Reviewing a minibinder for a phage major tail protein

The binder covers an exposed strand edge and the side of a neighboring helix on a TP901-1 family phage major tail protein from Bacillales. The surface mixes open backbone, aromatic rings and acidic side chains.

Target sequence: MAKGVNFLLFVNTGTDAVPTWTKVAGQKGGTLTREYDTIDVTSKDNMGWNDEEYGNASWSIEADGLLVEDDAGFLALEAAFEGAEYVKVRFQTQAGNNYEGSAIISDFSVEAPYDDSATYSLTLNGKGAYTKTVTP

Starting binder sequence: SEIPVEHDLKGLDEDVKEEIVDKAKEVLEGELSLTSFFNDIQDEVEDLDSVEVGLKRKNGKKYLSVKIEADGRVFRLRAKQ

Predicted complex (target, then binder):
Amino acid sequence: MAKGVNFLLFVNTGTDAVPTWTKVAGQKGGTLTREYDTIDVTSKDNMGWNDEEYGNASWSIEADGLLVEDDAGFLALEAAFEGAEYVKVRFQTQAGNNYEGSAIISDFSVEAPYDDSATYSLTLNGKGAYTKTVTP
Amino acid sequence: SEIPVEHDLKGLDEDVKEEIVDKAKEVLEGELSLTSFFNDIQDEVEDLDSVEVGLKRKNGKKYLSVKIEADGRVFRLRAKQ
């Protein structure tokens, strides 16, 4: 039985014009989070009730998996973290929906618990909007 | 070149402690990768139960955290660029 990952994370190791979507190996889990800030527009005329409007939208990806040190996808993310560079990423669902955008890597960790397999964890914070495409 | 390092590494061999501190500074300076640092700790620390190393980047600065469990003890280090 193959209980697979609900998503696939890819990093563009090519150019914007001619992308090369490289899968990040070893993935065990991942979450795309989307949220809005809210803006308090409460006035005295609201009779003590709060009043809010939508603010800025944001998205982020949290991913973890088994460490594969020579993996091209992992190395690209590590290099972008060290260079403080944006990365183009693709979060792909089982249905073939692709969520693509630029992001920075804010958190990067590696651990090995008592009985051995090394794992990585990453947090990607989106810069600007993502776009959604469907694989034909 | 004066990166402050806050640590509680009492109980580790002095040579190992000095190496971990020096390498933590190298990681923050971009001279040593996080993964290489992780591997070096695994090679240097006896009776290792677990190790975790992490980098965070905030406001253009890097922050390093280390947690080592060995011989029933917990050792920690934090440093910032």

The binder's second strand pairs with the target from S106 to Y114, while its second helix lies against that stretch and reaches target E69 and E78. All structures and outcomes here are computed, so each verdict rests on a prediction of the interface and has no assay behind it. Swaps are always in the binder, and the starting design is the first running best.

Trial 1 combines F38L, N39F and K62L. On the binder's second helix, F38 rests against target V110, E111, A112 and A118, and N39 hydrogen bonds to target E69. K62, on the third strand, forms a salt bridge with target E82. Our calculations indicate that the trio is about neutral toward complex formation, so the running best stays. L38 gives up A118, F39 lies against E69 and A118, and L62 meets target F81. New nonpolar contact may offset the lost polar bonds.

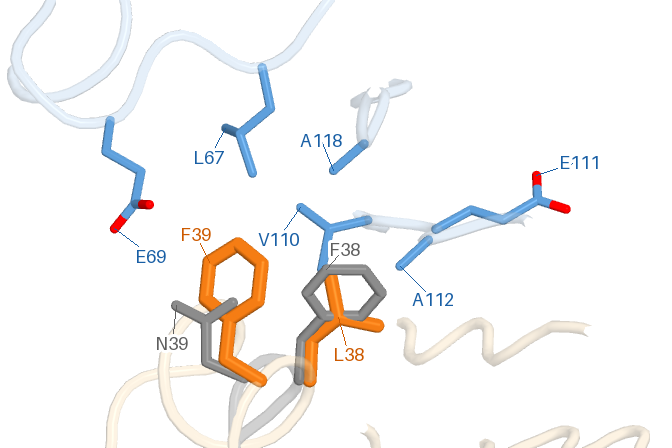
F38L and N39F near target E69, V110, A112 and A118, with old side chains in gray, new ones in orange and target residues in blue. These views use one predicted model apiece and draw its polar contacts as dashes; the discussion ignores those that don't recur across predictions.

Trial 2 makes K62Y alone, replacing the lysine that pairs with target E82. Compared with the running best, this binder shows a large loss of predicted affinity, and the model cannot place it with confidence. Leucine also removed the salt bridge without such a penalty, though alongside other swaps, so the bulky, rigid ring is the likelier problem.

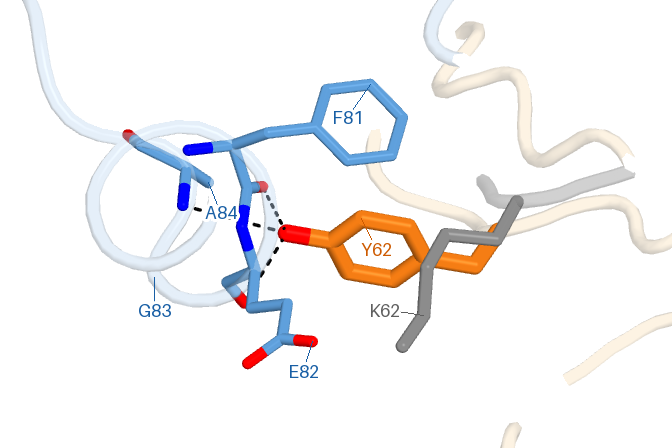
K62Y beside target F81, E82 and A84.

Trial 3 is K56Y, on the pairing strand, where the lysine lies against target D107. Binding after the swap is predicted to be reduced. The tyrosine still touches D107, but it brings no positive charge to that acid, which plausibly accounts for the drop.

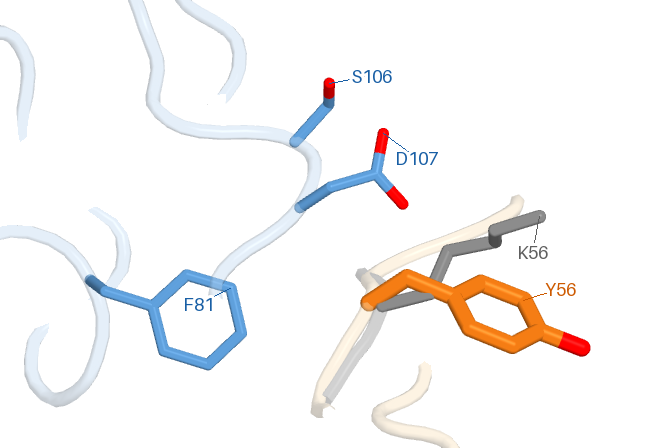
K56Y with target F81, S106 and D107.

Trial 4 brings together Q42I, S50I and R57L. Binder Q42, on the second helix, grazes target A112, and S50, on the pairing strand, skims A112, P113 and Y114. At that strand's far end, R57 hydrogen bonds to the backbone of target F81 and E82, leans on F81 and A84, and pairs its own backbone with S106. Our model estimates that the set greatly diminishes binding, and no reliable pose emerges. R57L is the natural suspect, since leucine cannot make side-chain hydrogen bonds, but the trial does not isolate it.

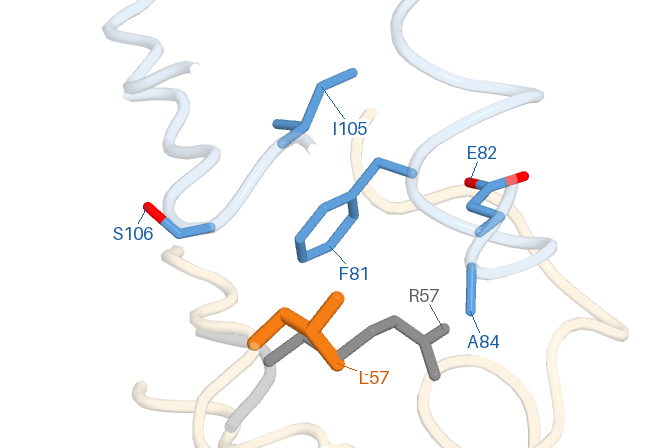
R57L among target F81, E82, A84 and S106.

Trial 5 joins G30N and S33H to K56Y. The binder's loop residues G30 and S33 only brush target E82 and E78, respectively, and K56 rests on D107. This mutant is expected to bind far less avidly than the running best, and its placement is uncertain. K56Y alone cost less, so the loop swaps probably add harm, perhaps by straining or crowding the loop.

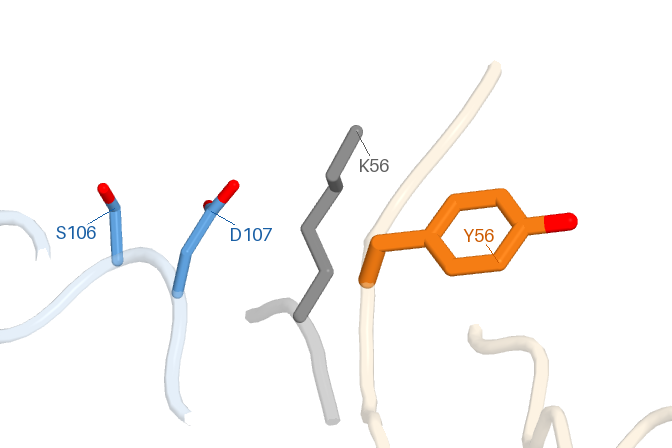
K56Y near target S106 and D107, with the variant laid onto the earlier design's pose.

Trial 6 tests S50Y, at the small strand residue that hardly reaches target A112, P113 and Y114. Our calculations indicate that the swap favors complex formation, and it becomes the running best. Y50 hydrogen bonds to target E111 and lies across E111, A112 and P113. Tyrosine suits a strand, and it seems to have the reach that serine lacks, covering surface with its ring while offering the acid a hydroxyl.

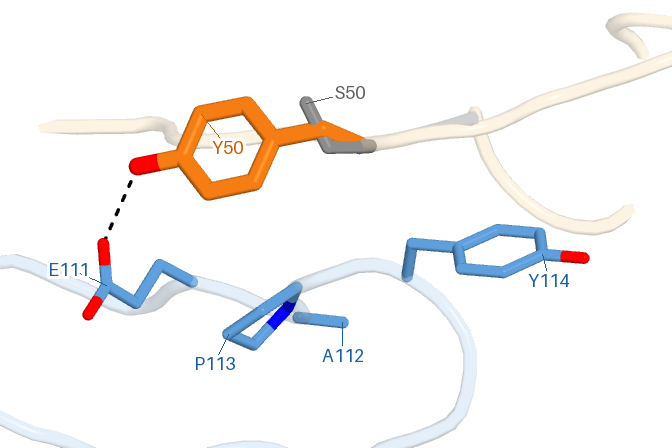
S50Y alongside target E111, A112, P113 and Y114.

Trial 7 pairs F38P with R57L. Binder F38 covers target V110 to A112 and A118, while R57 holds the end of the target helix at F81 and E82. Relative to the running best, the variant loses predicted affinity. P38 touches only A112, and L57 keeps just the backbone bond to S106. Binder T35 and N39 also lose their hydrogen bonds to target E78 and E69, suggesting that proline disturbs the helix. Either swap could be responsible.

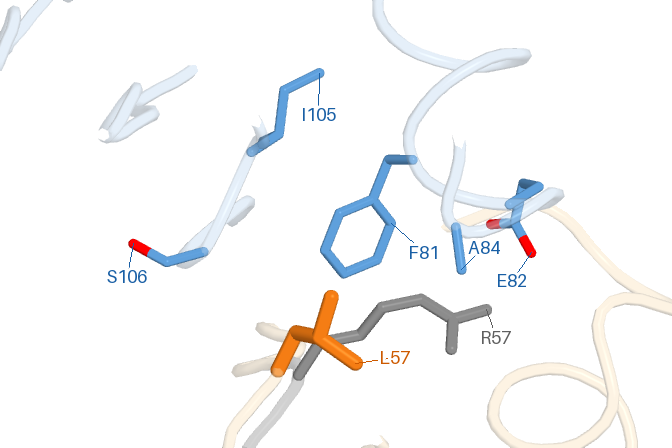
R57L facing target F81, E82, A84 and S106.

Trial 8 makes F38W and K56S, changing the ring over target V110 and A112 and the lysine beside D107. Modelled binding falls sharply. W38 touches target L67, V110, A112 and A118, and S56 stays in contact with D107, so the contacts alone do not explain the size of the fall. An oversized ring and the missing charge may both contribute.

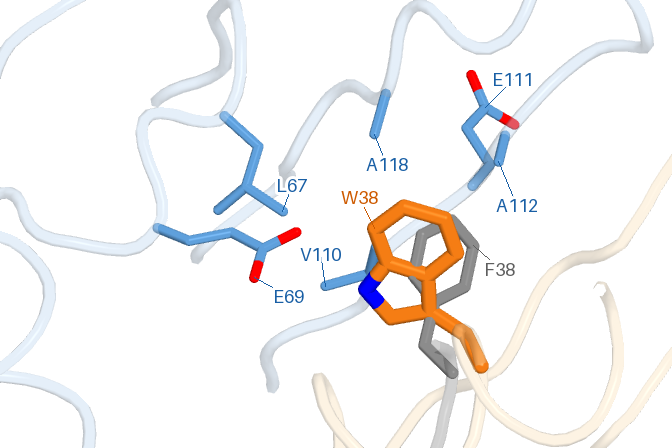
F38W amid target L67, V110, A112 and A118.

Trial 9 combines E52P and K56Q on the pairing strand. Binder E52 lies against target E111, uncomfortably close to a like charge, and K56 contacts D107. Our model estimates that the pair greatly diminishes binding. Q56 gains a hydrogen bond to D107, but P52 scarcely meets the target, and neighboring binder V51 loses its backbone bond to A112. Proline fits poorly in a regular strand and probably distorts the pairing, outweighing any relief from removing the acid.

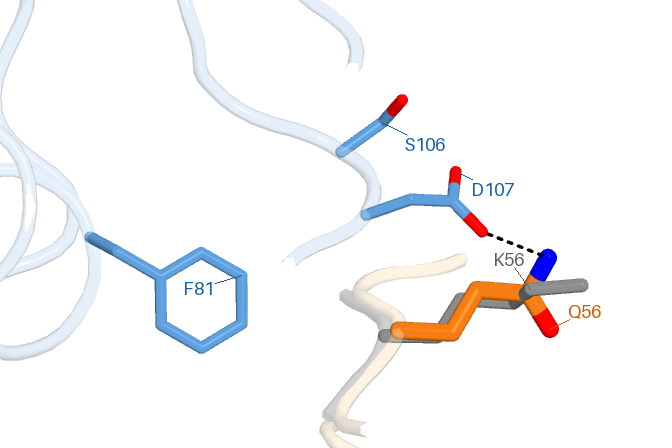
K56Q with target F81, S106 and D107.

Trial 10 tries K56I by itself, again at the lysine next to target D107. The mutant should, by the model, bind less avidly than the running best. I56 makes only glancing contact with F81, S106 and D107. Isoleucine is a good strand former, so this result, like that for tyrosine, points to a preference for a long, positive side chain.

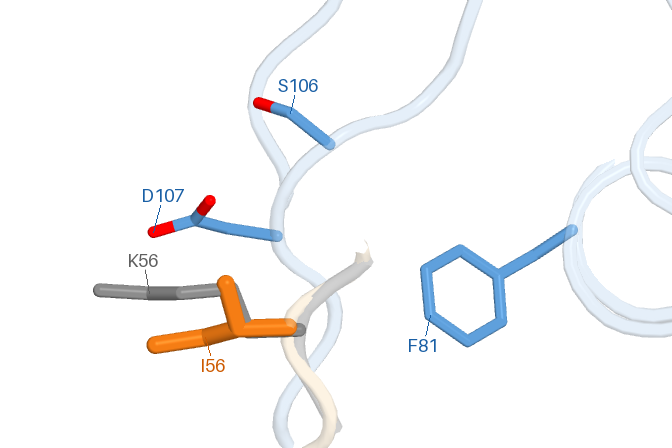
K56I near target F81, S106 and D107.

Trial 11 is S33T, at the loop serine that grazes target E78. Our calculations indicate that it is roughly neutral toward complex formation, and it is not carried forward. T33 sits more fully against E78, and binder L34 picks up target S109. These small additions apparently count for little.

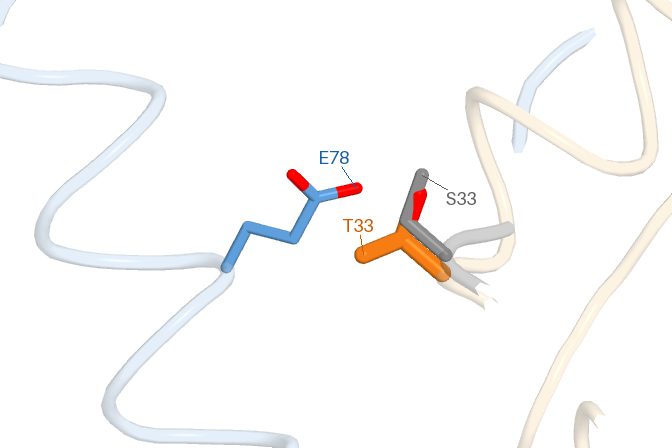
S33T next to target E78.

Trial 12 couples F38L with R57K. Binder F38 sits over target V110 to A112 and A118, and R57 bonds to the backbone of both F81 and E82. Against the running best, the variant shows a large loss of predicted affinity. L38 lets go of A118, and binder Y50 slips off A112. K57 keeps its contacts with F81 and S106 but loses E82 and A84. Since F38L was tolerated within trial 1, suspicion falls on the lysine, which preserves the charge but lacks arginine's broad hydrogen-bonding head.

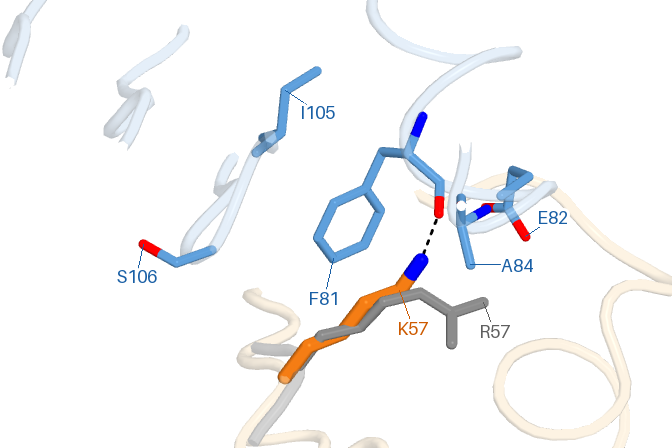
R57K by target F81, E82, A84 and S106.

Trial 13 introduces L34N and G54L. Binder L34, on the second helix, rests on target F108, while G54, in the pairing strand, is barely in reach of F108 and S109. Binding after these swaps is predicted to be much reduced. N34 hydrogen bonds to the F108 backbone, and L54 contacts S109. The new bond may be poor payment for lost nonpolar cover on F108, or leucine may crowd the space that glycine left open.

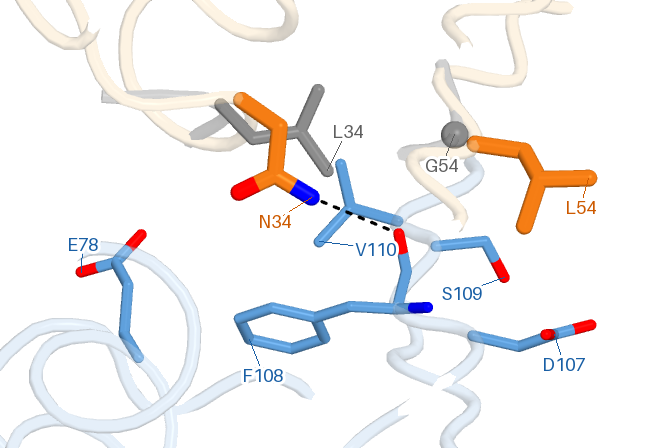
L34N and G54L around target F108, S109 and V110.

Trial 14 makes V53T and L55M in the middle of the pairing strand. Binder V53 pairs with the backbone of target V110, and L55 pairs with F108 while touching F81. Our model estimates that the two diminish binding. All of those contacts survive, so they offer no explanation. A polar hydroxyl at 53 or a more flexible chain at 55 might fit less well.

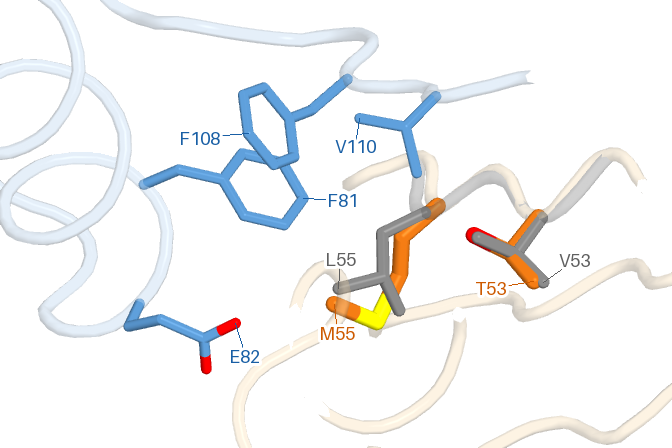
V53T and L55M opposite target F81, F108 and V110.

Trial 15 combines D49R and L55A. Binder D49 begins the pairing strand with a backbone bond to target Y114, and L55 contacts F81 and the F108 backbone. This mutant is expected to bind more avidly than the running best and takes its place. R49 keeps the backbone bond and adds side-chain contact with Y114, while A55 retains both of leucine's contacts. Binder L34 gains a backbone hydrogen bond to target E82, though Y50 loses A112. Arginine may suit this acidic surface, and alanine may let the binder settle closer, but neither is tested alone.

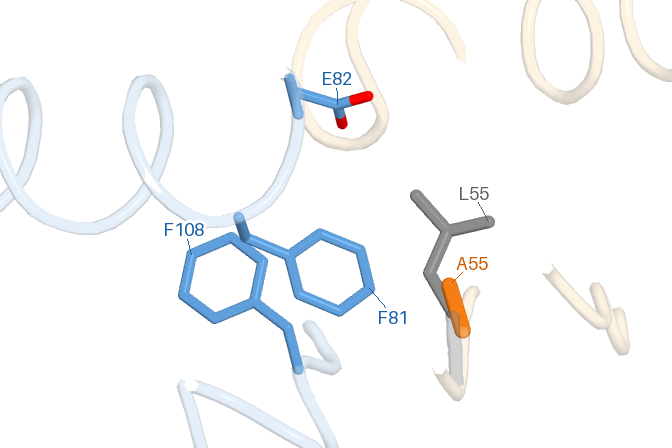
L55A with target F81, E82 and F108.

Trial 16 applies Y50F, E52A and A55K. Binder Y50 hydrogen bonds to target E111 and touches P113, E52 lies against E111, and A55 meets F81 and the F108 backbone. Our calculations indicate that the combination strongly disfavors complex formation. F50 still covers the surface but cannot make the hydroxyl's bond, A52 stays against E111, and binder R49 loses its side-chain contact with Y114. K55 forms a salt bridge with target E82, which evidently does not rescue the design. The missing hydroxyl and a long, charged chain beside F81 are both plausible costs.

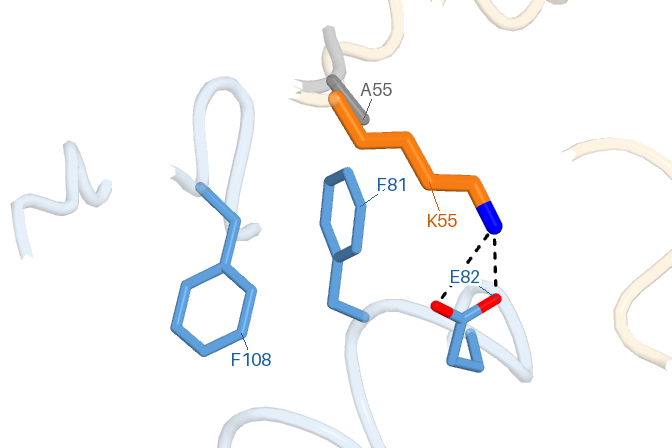
A55K beside target F81, E82 and F108.

Trial 17 isolates R57V, replacing the arginine that reaches target F81, E82 and A84. Compared with the running best, this binder has lower predicted affinity. V57 still touches F81 and pairs with S106, but loses A84 and both side-chain hydrogen bonds. Binder K62 picks up a bond to the E82 backbone, apparently without making up the difference. This is the most direct evidence that the arginine side chain matters.

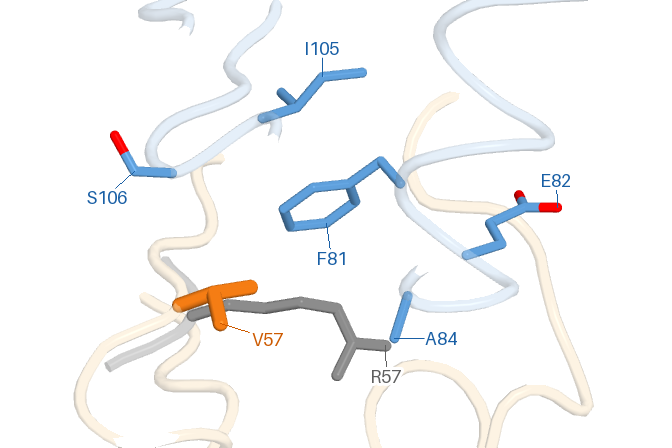
R57V near target F81, E82, A84 and S106.

Trial 18 groups F38L, L48F and E52K. Binder F38 now touches target L67 as well as V110 to A112 and A118, the loop residue L48 brushes Y114, and E52 still faces E111. Binding after the three swaps is predicted to improve, and this becomes the running best. F48 settles against Y114, K52 contacts E111 without a recognizable salt bridge, and L38 keeps V110 to A112 while binder T35 takes up L67. Aromatic contact and relief of charge repulsion are reasonable explanations, although the credit cannot be divided.

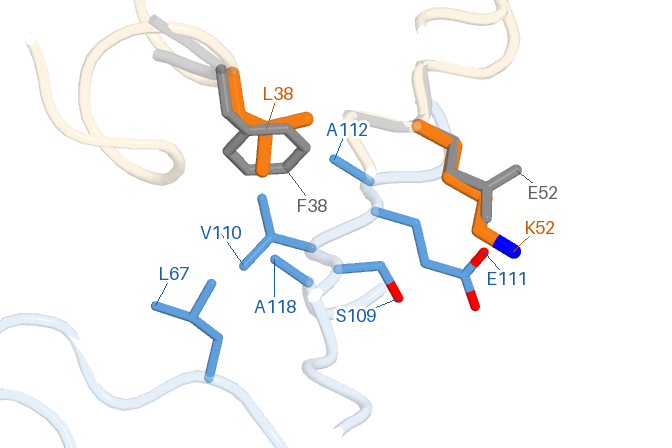
F38L and E52K with target L67, V110, E111 and A112.

Trial 19 makes K62L alone, at the lysine bridging to target E82. Our model estimates that it leaves binding about the same, so the lysine stays. L62 touches target F81 and binder L34 regains its backbone bond to E82, while binder K56 loses a salt bridge with D107. As in trial 1, leucine seems an even trade here.

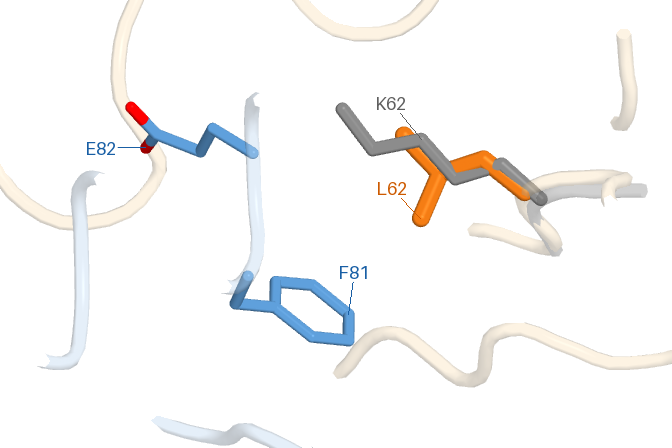
K62L next to target F81 and E82.

The best design overall is the one from trial 18, carrying F38L, L48F, D49R, S50Y, E52K and L55A. It is predicted to bind far better than the start, with a confidently modelled interface.

Final binder sequence: SEIPVEHDLKGLDEDVKEEIVDKAKEVLEGELSLTSFLNDIQDEVEDFRYVKVGAKRKNGKKYLSVKIEADGRVFRLRAKQ

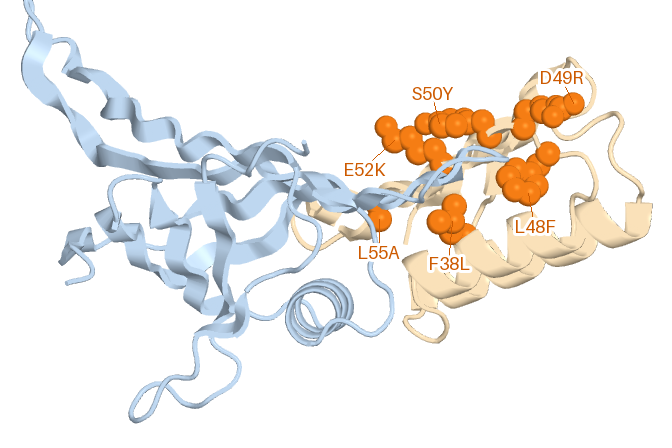
The final complex, with the target in pale blue, the binder in pale orange and the side chains that differ from the start as orange spheres.

The predictions favor an unbroken strand pairing, with binder positions 49, 51, 53, 55 and 57 bonded to the backbone of target Y114, A112, V110, F108 and S106. Along that strand, single swaps support tyrosine at 50 for target E111, lysine at 56 for D107, and arginine at 57 for the backbone of F81 and E82. Phenylalanine at 48 and arginine at 49 near Y114, lysine at 52 opposite E111, and alanine at 55 beside F81 are favored only as parts of combinations.

On the binder's helix, the preferred designs keep leucine at 34 against target F108 and leucine or phenylalanine at 38 over V110 and A112, with T35 and N39 bonding to E78 and E69. Position 33 accepts serine or threonine, and 62 accepts lysine or leucine. The predictions argue against tyrosine at 62, uncharged residues at 56 and replacing R57. On weaker evidence from combined swaps, they also disfavor proline in the strand or helix, tryptophan at 38, polar residues at 34 or 53, and methionine or lysine at 55.